Q: The target is a RelE/ParE family toxin from a type II toxin-antitoxin system of the Terrabacteria group: MYEIIFYDTADGKCPVQDFLDSLDSKFLAKTLRTIDLLETNGPLLREPYSKPLENGIFELRTKHGSDINRVFYFFIIGQKIILTNGIIKKTNKTPKSAIDLAKKYKTDYEWRHRNEQL

The starting binder is a nanobody: QVQLVESGGGLVQSGDSLRLSCTASGRTFSGYYLGWYRQAPGKRRELVADIFTKSLINYADSVKGRFTISRDNTKDTVYLQMNSLKPEDTAVYYCNAVKFKSSVHYWGKGTQVTVSS

In silico complex, binder last:
């Protein structure tokens, strides 16, 4: 079982919390169940729920009607998963801007926690 | 370690309003369920309200329509707006935080709310 951690920016904002705040109750409930699957399965989670992207970034996918939301994440040492940001798009293709933002957040996280690794 | 500090309690008359605040120090509330519990003398501590997002809020039946919980993540603060207060609302009110998917609860020291008839 993995620990789910929400990424915070240096100034204290939490993009995933803001994203979850934007969801209606049904979409939120489905998204939380998908995060439960990620917690339980970790790196074993596969399509249709998870897809590897680039630079160690993964996307977690939740479908509700015609909408699909995507929450981006990466793994760190100690069976921990960092959720970086989320989006809703009706298309099957993940926007490059969302992936680039997740990469930026991963780099920021790794830099600020660089003295915590063994 | 999360330390929780409540404020806003006091002595008021029946029908009055109070607003409780609880601020975290030591770490952010990101990914936490935040809540208010209360305990009257001789009674068990009971949930008053909790919040994860604007779309996931629970209230005790006894306070529905009178109390409103909200959170401001930029200030790491949770609020309880208590309207139309009754003597039955008299209790020590405790702030509570529990991380998403955790069983470890953090508690404030409590703030007294007393509602006279």
């Amino acid at each position: 079982m993995y620990e789910i951690i929400f990424y915070d920016t240096a100034d204290g904002k939490c993009p995933v919390q803001d994203f979850l705040d934007s969801l209606d109750s049904k979409f939120l409930a489905k998204t939380l169940r998908t995060i439960d699957l990620l917690e339980t399965n970790g790196p074993l989670l596969r399509e249709p729920y998870s897809k590897p992207l680039e630079n160690g970034i993964f996307e977690l996918r939740t479908k509700h009607g015609s909408d699909i939301n995507r929450v981006f994440y990466f793994f760190i040492i100690g069976q921990k998963i960092i959720l970086t940001n989320g989006i809703i798009k009706k298309t099957n293709k993940t926007p490059k801007s969302a992936i680039d933002l997740a990469k930026k957040y991963k780099t920021d996280y790794e830099w600020r926690h660089r003295n915590e690794q063994l | 370690q999360v330390q929780l500090v409540e404020s806003g309690g006091g002595l008021v008359q029946s029908g009055d309003s109070l607003r409780l605040s609880c601020t975290a120090s030591g770490r952010t509330f990101s990914g936490y369920y935040l809540g208010w519990y209360r305990q009257a003398p001789g009674k068990r501590r009971e949930l008053v309200a909790d919040i994860f997002t604007k779309s996931l809020i629970n209230y005790a039946d006894s306070v529905k329509g009178r109390f409103t919980i909200s959170r401001d993540n930029t200030k790491d603060t949770v609020y309880l707006q208590m309207n139309s207060l009754k003597p039955e609302d008299t209790a020590v009110y405790y702030c509570n935080a529990v991380k998403f998917k955790s069983s470890v609860h953090y508690w404030g020291k409590g703030t007294q709310v007393t509602v006279s008839s």

Where do they meet?

A: The binder's CDR1 lies by target Asp8, Cys14 and Gln17. CDR2 covers target Phe6 and the stretch from Gln17 to Leu28, while CDR3 meets the target's hydrophobic Leu32 and Ile35 and acidic Glu3, Asp36 and Glu39. Numbering is sequential along each chain, with no antibody scheme. All structures and outcomes here are computed predictions, not assay results.

Q: What does K99P do?

A: Binder Lys99 forms a salt bridge with target Glu3. Replacing it is predicted to strengthen binding, and the edit is carried forward. Proline makes no lasting target contact, so the contacts do not explain the gain.

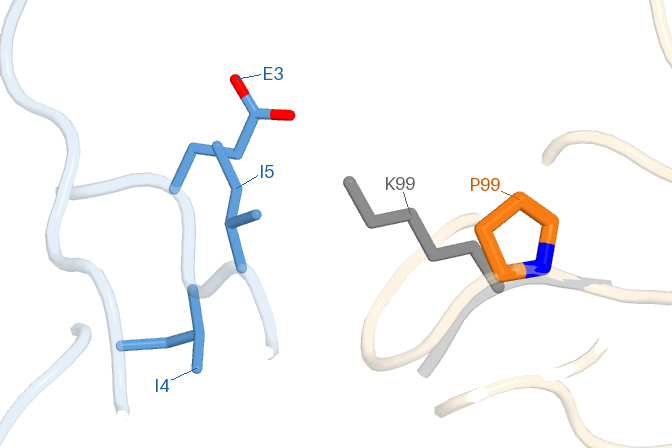
K99P is shown with the old side chain gray, the new one orange, and target Glu3, Ile4 and Ile5 blue. These views use one predicted model apiece and draw its polar contacts as dashes; the text follows the consensus of the predictions, so the two can differ.

Q: And F52Y?

A: Binder Phe52 rests against target Phe6 and Leu20, with a backbone hydrogen bond to Gln17. By the score, this design is far inferior to the best design so far. It has no reliable pose, perhaps because the added hydroxyl suits that hydrophobic patch poorly.

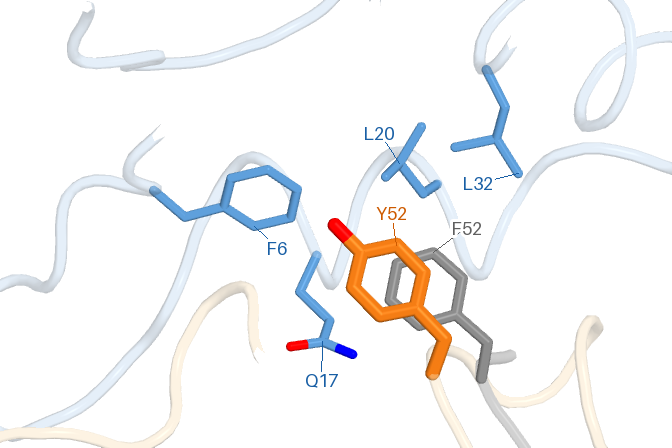
F52Y is shown with target Phe6, Gln17, Leu20 and Leu32.

Q: What about S30R with T53R?

A: Binder Ser30 hydrogen-bonds to target Asp8 and touches Cys14; binder Thr53 nestles among target Leu20, Asp21 and Leu28. The pair is predicted to weaken binding greatly. No convincing complex emerges, and either arginine may be too bulky.

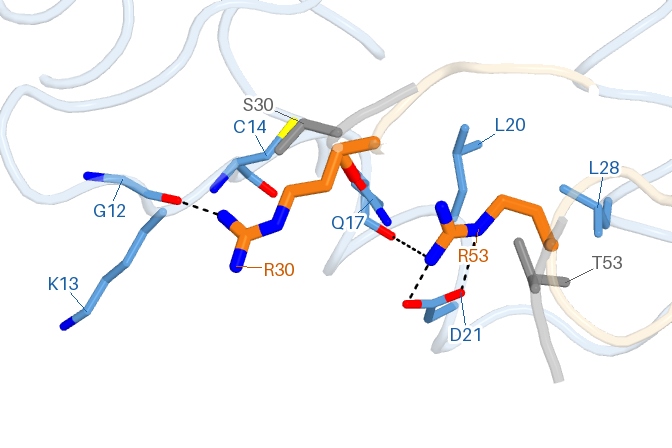
S30R and T53R appear with target Cys14, Leu20, Asp21 and Leu28.

Q: How do T28S and G31S fare?

A: Binder Thr28 hydrogen-bonds to target Asp8, and binder Gly31 has a backbone hydrogen bond to target Gln17. The design is inferior by the score. Both bonds give way to simple packing, Ser28 against target Asp8 and Ser31 against target Phe6, which may explain the decline. Target Asp21 also trades its hydrogen bond with binder Asn73 for a backbone one with binder Lys54.

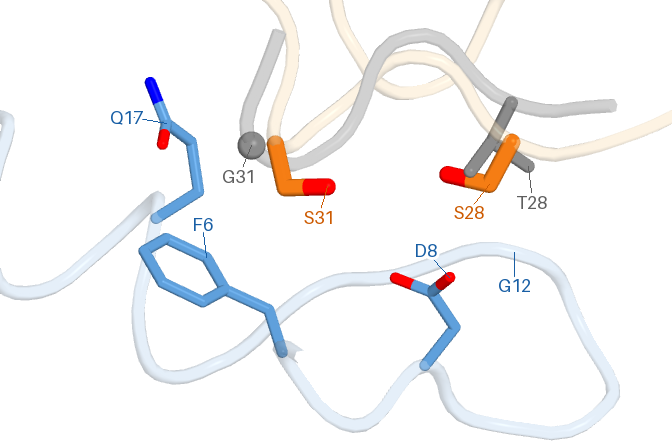
T28S and G31S appear with target Phe6, Asp8 and Gln17.

Q: What of S30T, T53H and S55G?

A: Binder Ser30 contacts target Asp8, Thr53 sits by target Leu20, and Ser55 hydrogen-bonds to the target's Leu23 backbone and touches Ser25. These edits are predicted to weaken binding sharply, leaving the pose uncertain. Crowding by histidine or loss of the Ser55 hydroxyl could contribute.

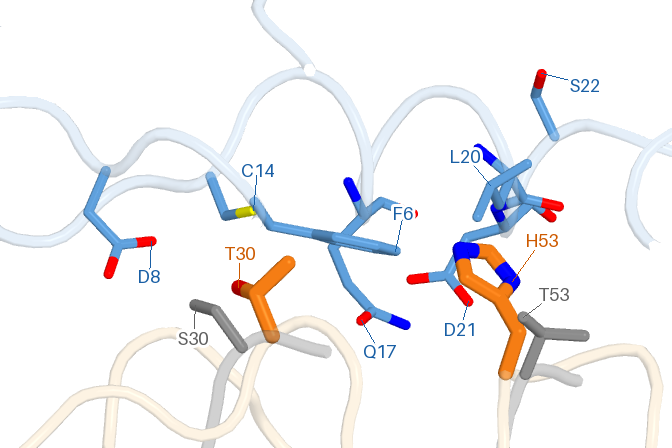
S30T and T53H are overlaid on the earlier pose, with target Asp8, Cys14, Leu20 and Asp21.

Q: And T53N, F100Y and K101N?

A: Binder Thr53 meets the target's Leu20 patch, and Phe100 lies against target Ile4, Phe6, Leu32 and Ile35. Binder Lys101 forms a salt bridge with target Asp36 and touches Glu39. The score rates this design far inferior. It cannot be placed reliably; lost charge and added polarity at hydrophobic contacts are possible causes.

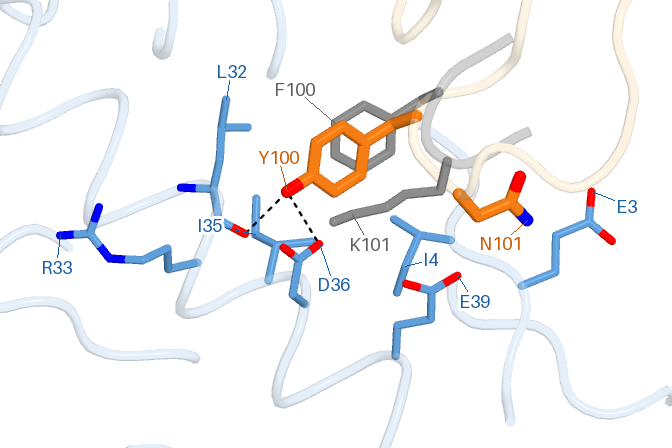
F100Y and K101N appear with target Ile4, Leu32, Ile35, Asp36 and Glu39.

Q: What happens with S30K, S55G and L56P?

A: The two binder serines bond to target Asp8 and Leu23, respectively, while Leu56 grazes target Leu28 and Leu32. Binding is predicted to weaken greatly. No dependable pose results, possibly because glycine and proline reshape CDR2.

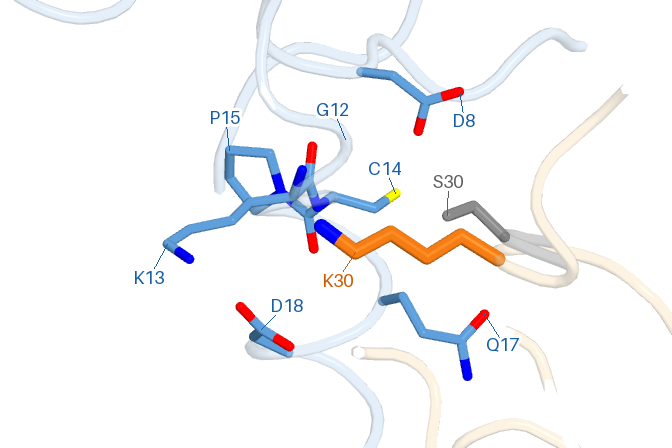
S30K is overlaid on the earlier pose, with target Asp8, Cys14 and Gln17.

Q: How about Y33W, K54D and K101W?

A: Binder Tyr33 brushes target Leu32, Lys54 brushes target Asp21, and Lys101 pairs with target Asp36. This design is far inferior by the score. Its placement is unresolved, but removing two positive charges and adding a negative one plausibly suits this acidic surface badly.

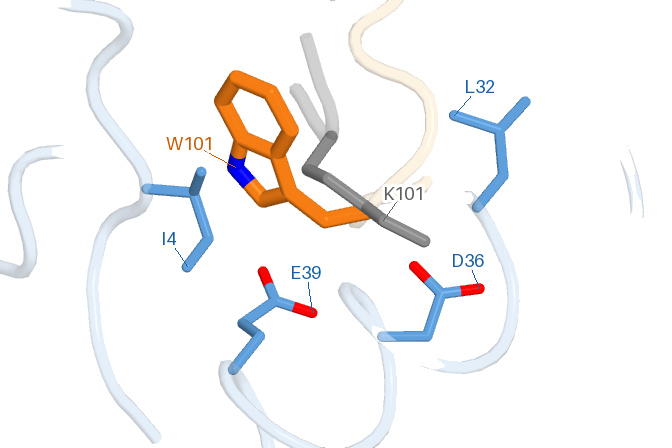
K101W is shown with target Ile4, Leu32, Asp36 and Glu39.

Q: What do S30Q and F100Y do?

A: Binder Ser30 bonds to target Asp8, and Phe100 covers the hydrophobic patch around target Ile35. The edits are predicted to weaken binding. Tyr100 keeps the same partners, while Gln30 bonds to the target's Gly12 backbone and touches Cys14 and Gln17. Target Asp8 loses its hydrogen bonds to binder positions 28 and 30, a possible cost.

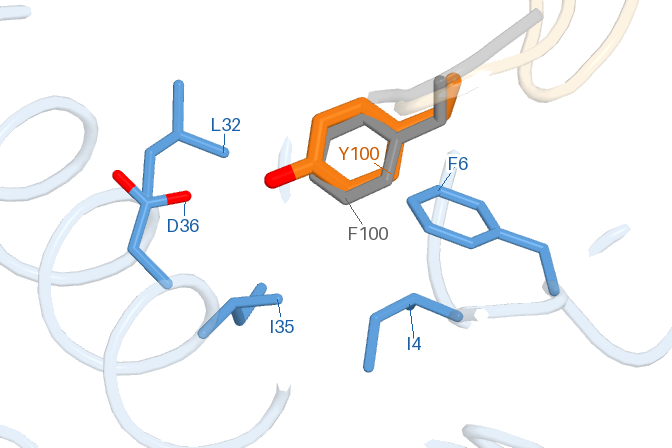
F100Y is shown with target Ile4, Phe6, Leu32 and Ile35.

Q: And T28A with T53N?

A: Binder Thr28 bonds to target Asp8, and Thr53 fits against target Leu20, Asp21 and Leu28. The result is far inferior by the score. Ala28 hardly reaches Asp8, and Asn53 exchanges the packing for a hydrogen bond to Asp21. Binder Phe52, Ser55 and Asn73 lose their hydrogen bonds, suggesting that CDR2 sits less well.

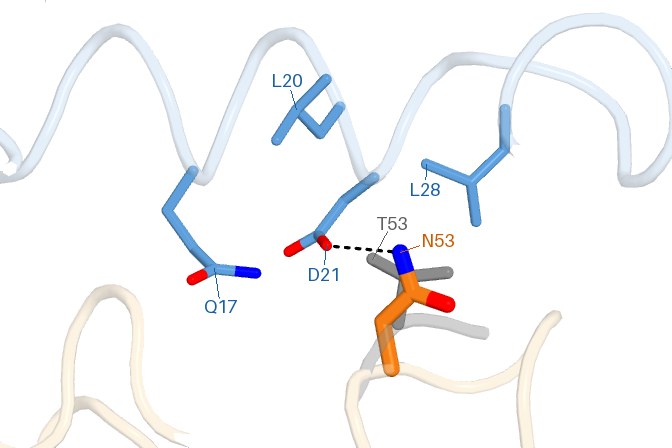
T53N is shown with target Gln17, Leu20, Asp21 and Leu28.

Q: What about S30A, S55G and F100L?

A: The binder serines bond to target Asp8 and Leu23, and Phe100 covers the target's Ile35 patch. A large weakening of binding is predicted. There is no trustworthy pose, though losing two hydroxyls and an aromatic ring could loosen all three loops.

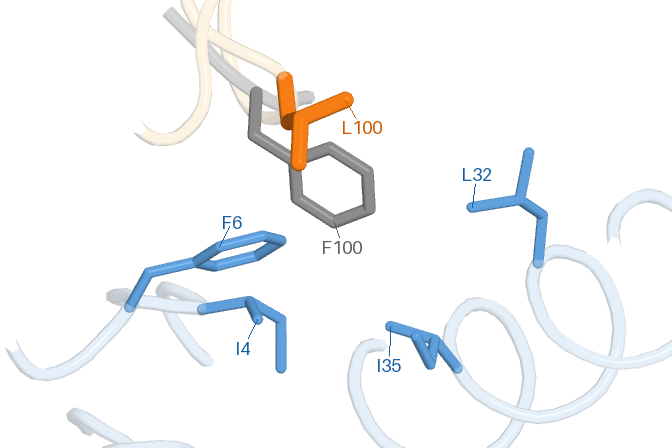
F100L is overlaid on the earlier pose, with target Ile4, Phe6, Leu32 and Ile35.

Q: How do T28L, S30M and F100Y fare?

A: Binder Thr28 and Ser30 both bond to target Asp8, while Phe100 occupies the target's Ile35 patch. By the score, the design is far inferior. Leu28 touches target Gly12, Met30 touches target Cys14, and Tyr100 retains the patch. Losing the Asp8 bonds may matter, though binder Lys101 also leaves target Glu39.

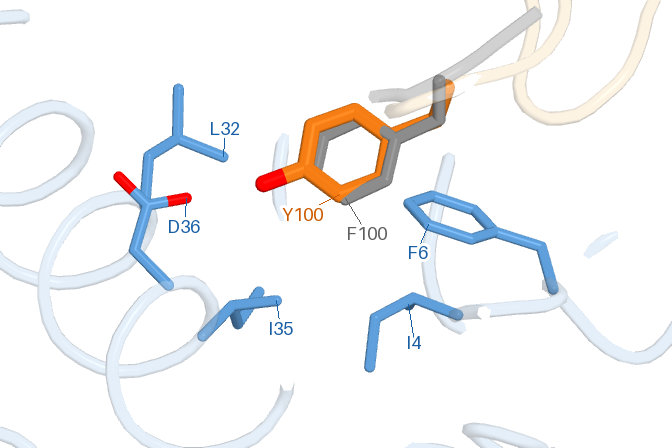
F100Y appears with target Ile4, Phe6, Leu32, Ile35 and Asp36.

Q: What of S30G, I57T and V104E?

A: Binder Ser30 contacts target Asp8 and Cys14; binder Ile57 and Val104 have no consistent target partners. The design is superior by the score, and all three edits are kept. Gly30 skims target Phe6, Cys14 and Gln17, the other two still lack partners, and binder Thr28 gains contact with target Gly12. Glycine may let CDR1 settle, but this design does not isolate it.

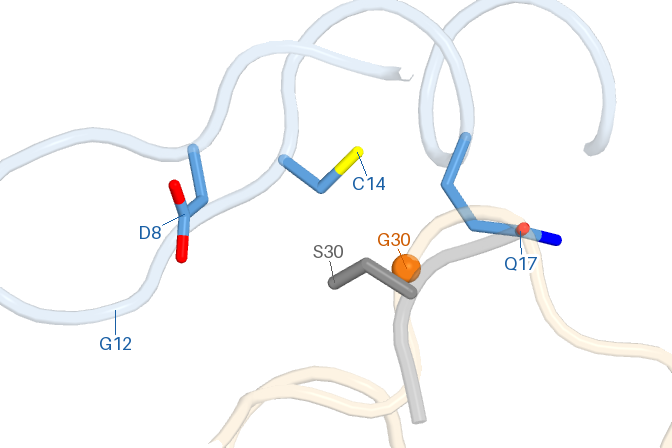
S30G is shown with target Asp8, Gly12, Cys14 and Gln17.

Q: And F52M, F100L and K101R?

A: Binder Phe52 and Phe100 cover the hydrophobic patches, and Lys101 now forms salt bridges with target Asp36 and Glu39. The edits are predicted to weaken binding greatly. Arg101 preserves both bridges, but Met52 keeps only the backbone bond to target Gln17, and Leu100 loses target Ile4. Reduced hydrophobic packing is the likely cause.

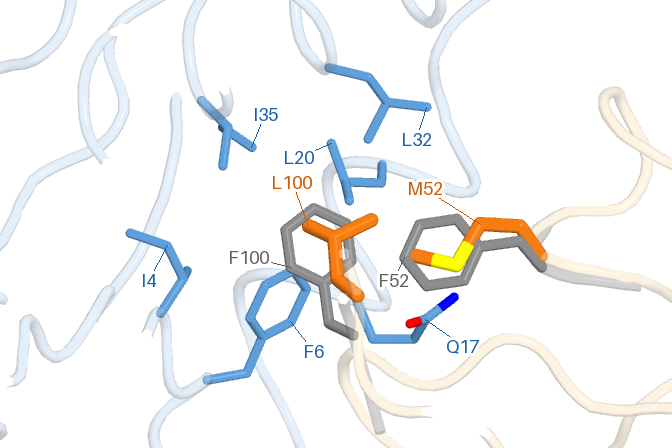
F52M and F100L appear with target Ile4, Phe6, Leu20, Leu32 and Ile35.

Q: What happens with G30Y, G31S and K101Y?

A: Binder Gly30 skims the surface near target Cys14, Gly31 bonds to target Gln17, and Lys101 pairs with target Asp36 and Glu39. The score puts this design far below the best design so far. With no clear pose, crowding in CDR1 and lost salt bridges remain conjectures.

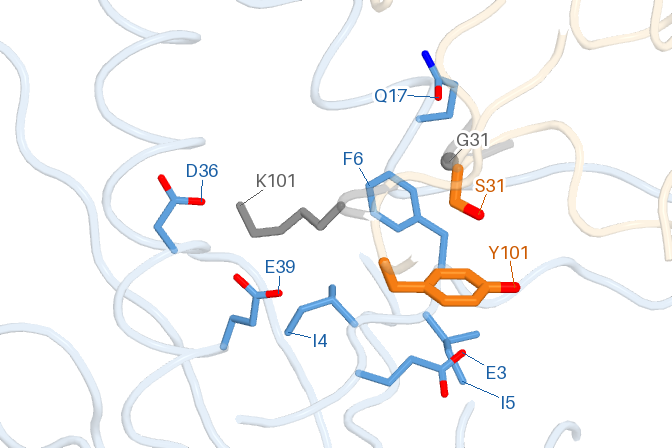
G31S and K101Y are overlaid on the earlier pose, with target Phe6, Gln17, Asp36 and Glu39.

Q: How about P99K with H105S?

A: Neither binder Pro99 nor His105 holds a target contact. The pair is predicted to strengthen binding and is carried forward. Lys99 regains its salt bridge with target Glu3, Ser105 has no stable partner, and binder Lys101 adds packing against target Ile4 and Ile35. Since proline is favored earlier, the gain may reflect Ser105 or the changed background rather than the bridge alone.

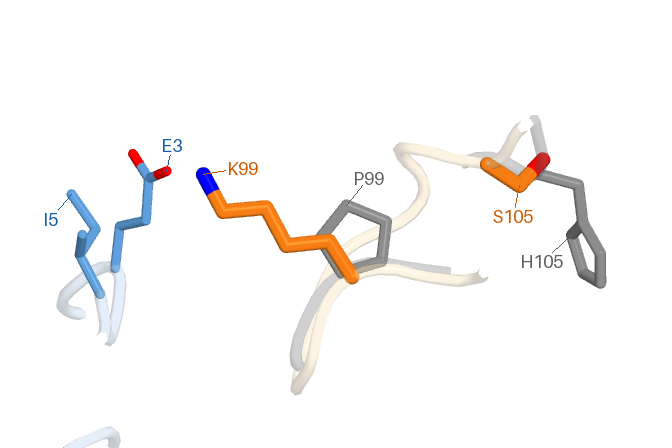
P99K and H105S appear with target Glu3 and Ile5.

Q: What does G30S do?

A: Binder Gly30 lightly touches target Phe6, Cys14 and Gln17. Restoring serine is far inferior by the score. It contacts target Cys14 without recovering the Asp8 bond, suggesting that the loop now depends on glycine's small size or backbone freedom.

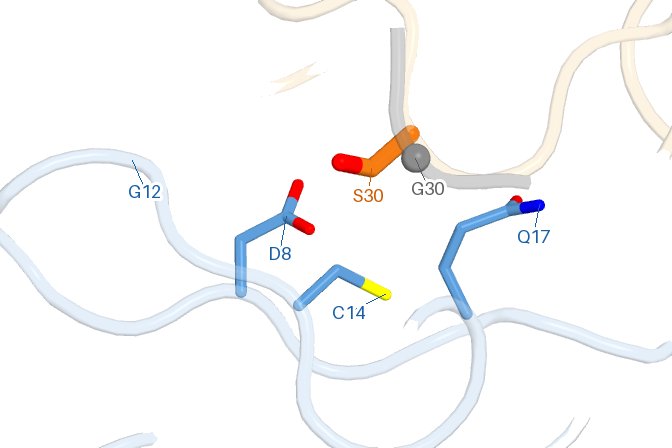
G30S is shown with target Asp8, Gly12, Cys14 and Gln17.

Q: Which design is best overall?

A: The one carrying S30G, I57T, V104E and H105S, with Lys99 restored. It is far superior to the start by the score, and its interface is confidently predicted. Its sequence is: QVQLVESGGGLVQSGDSLRLSCTASGRTFGGYYLGWYRQAPGKRRELVADIFTKSLTNYADSVKGRFTISRDNTKDTVYLQMNSLKPEDTAVYYCNAVKFKSSESYWGKGTQVTVSS

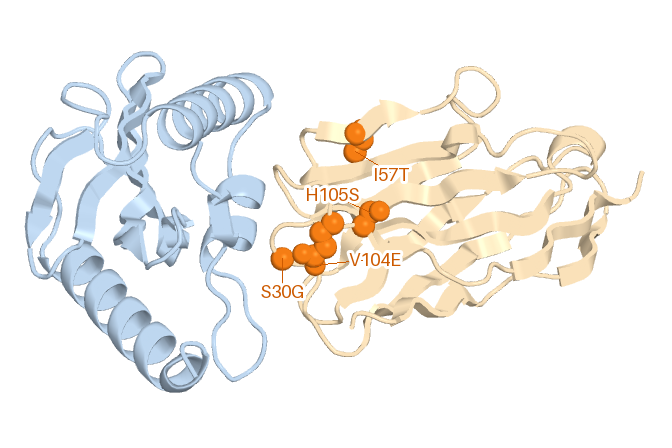
The final complex shows the target pale blue and the binder pale orange, with side chains that differ from the start as orange spheres.

Q: What does this target want from a binder?

A: The predictions favor phenylalanines at binder position 52, against target Phe6 and Leu20, and 100, against target Ile4, Phe6, Leu32 and Ile35. Positive binder residues meet the target's acids: Arg27 with Asp8, Lys99 with Glu3, and Lys101 with Asp36 and Glu39, although position 99 can also take proline.

Small residues complete the modelled fit. Binder Thr28 bonds to target Asp8, Gly31 to target Gln17 and Ser55 to the target's Leu23 backbone, while binder Thr53 packs beside target Leu20 and framework Asn73 bonds to target Asp21.

Single edits argue against tyrosine at binder position 52 and, in the final background, for glycine over serine at 30. Combined edits suggest, less firmly, avoiding larger residues at 53, leucine or tyrosine at 100, uncharged residues at 101, and replacements for Thr28, Gly31 or Ser55.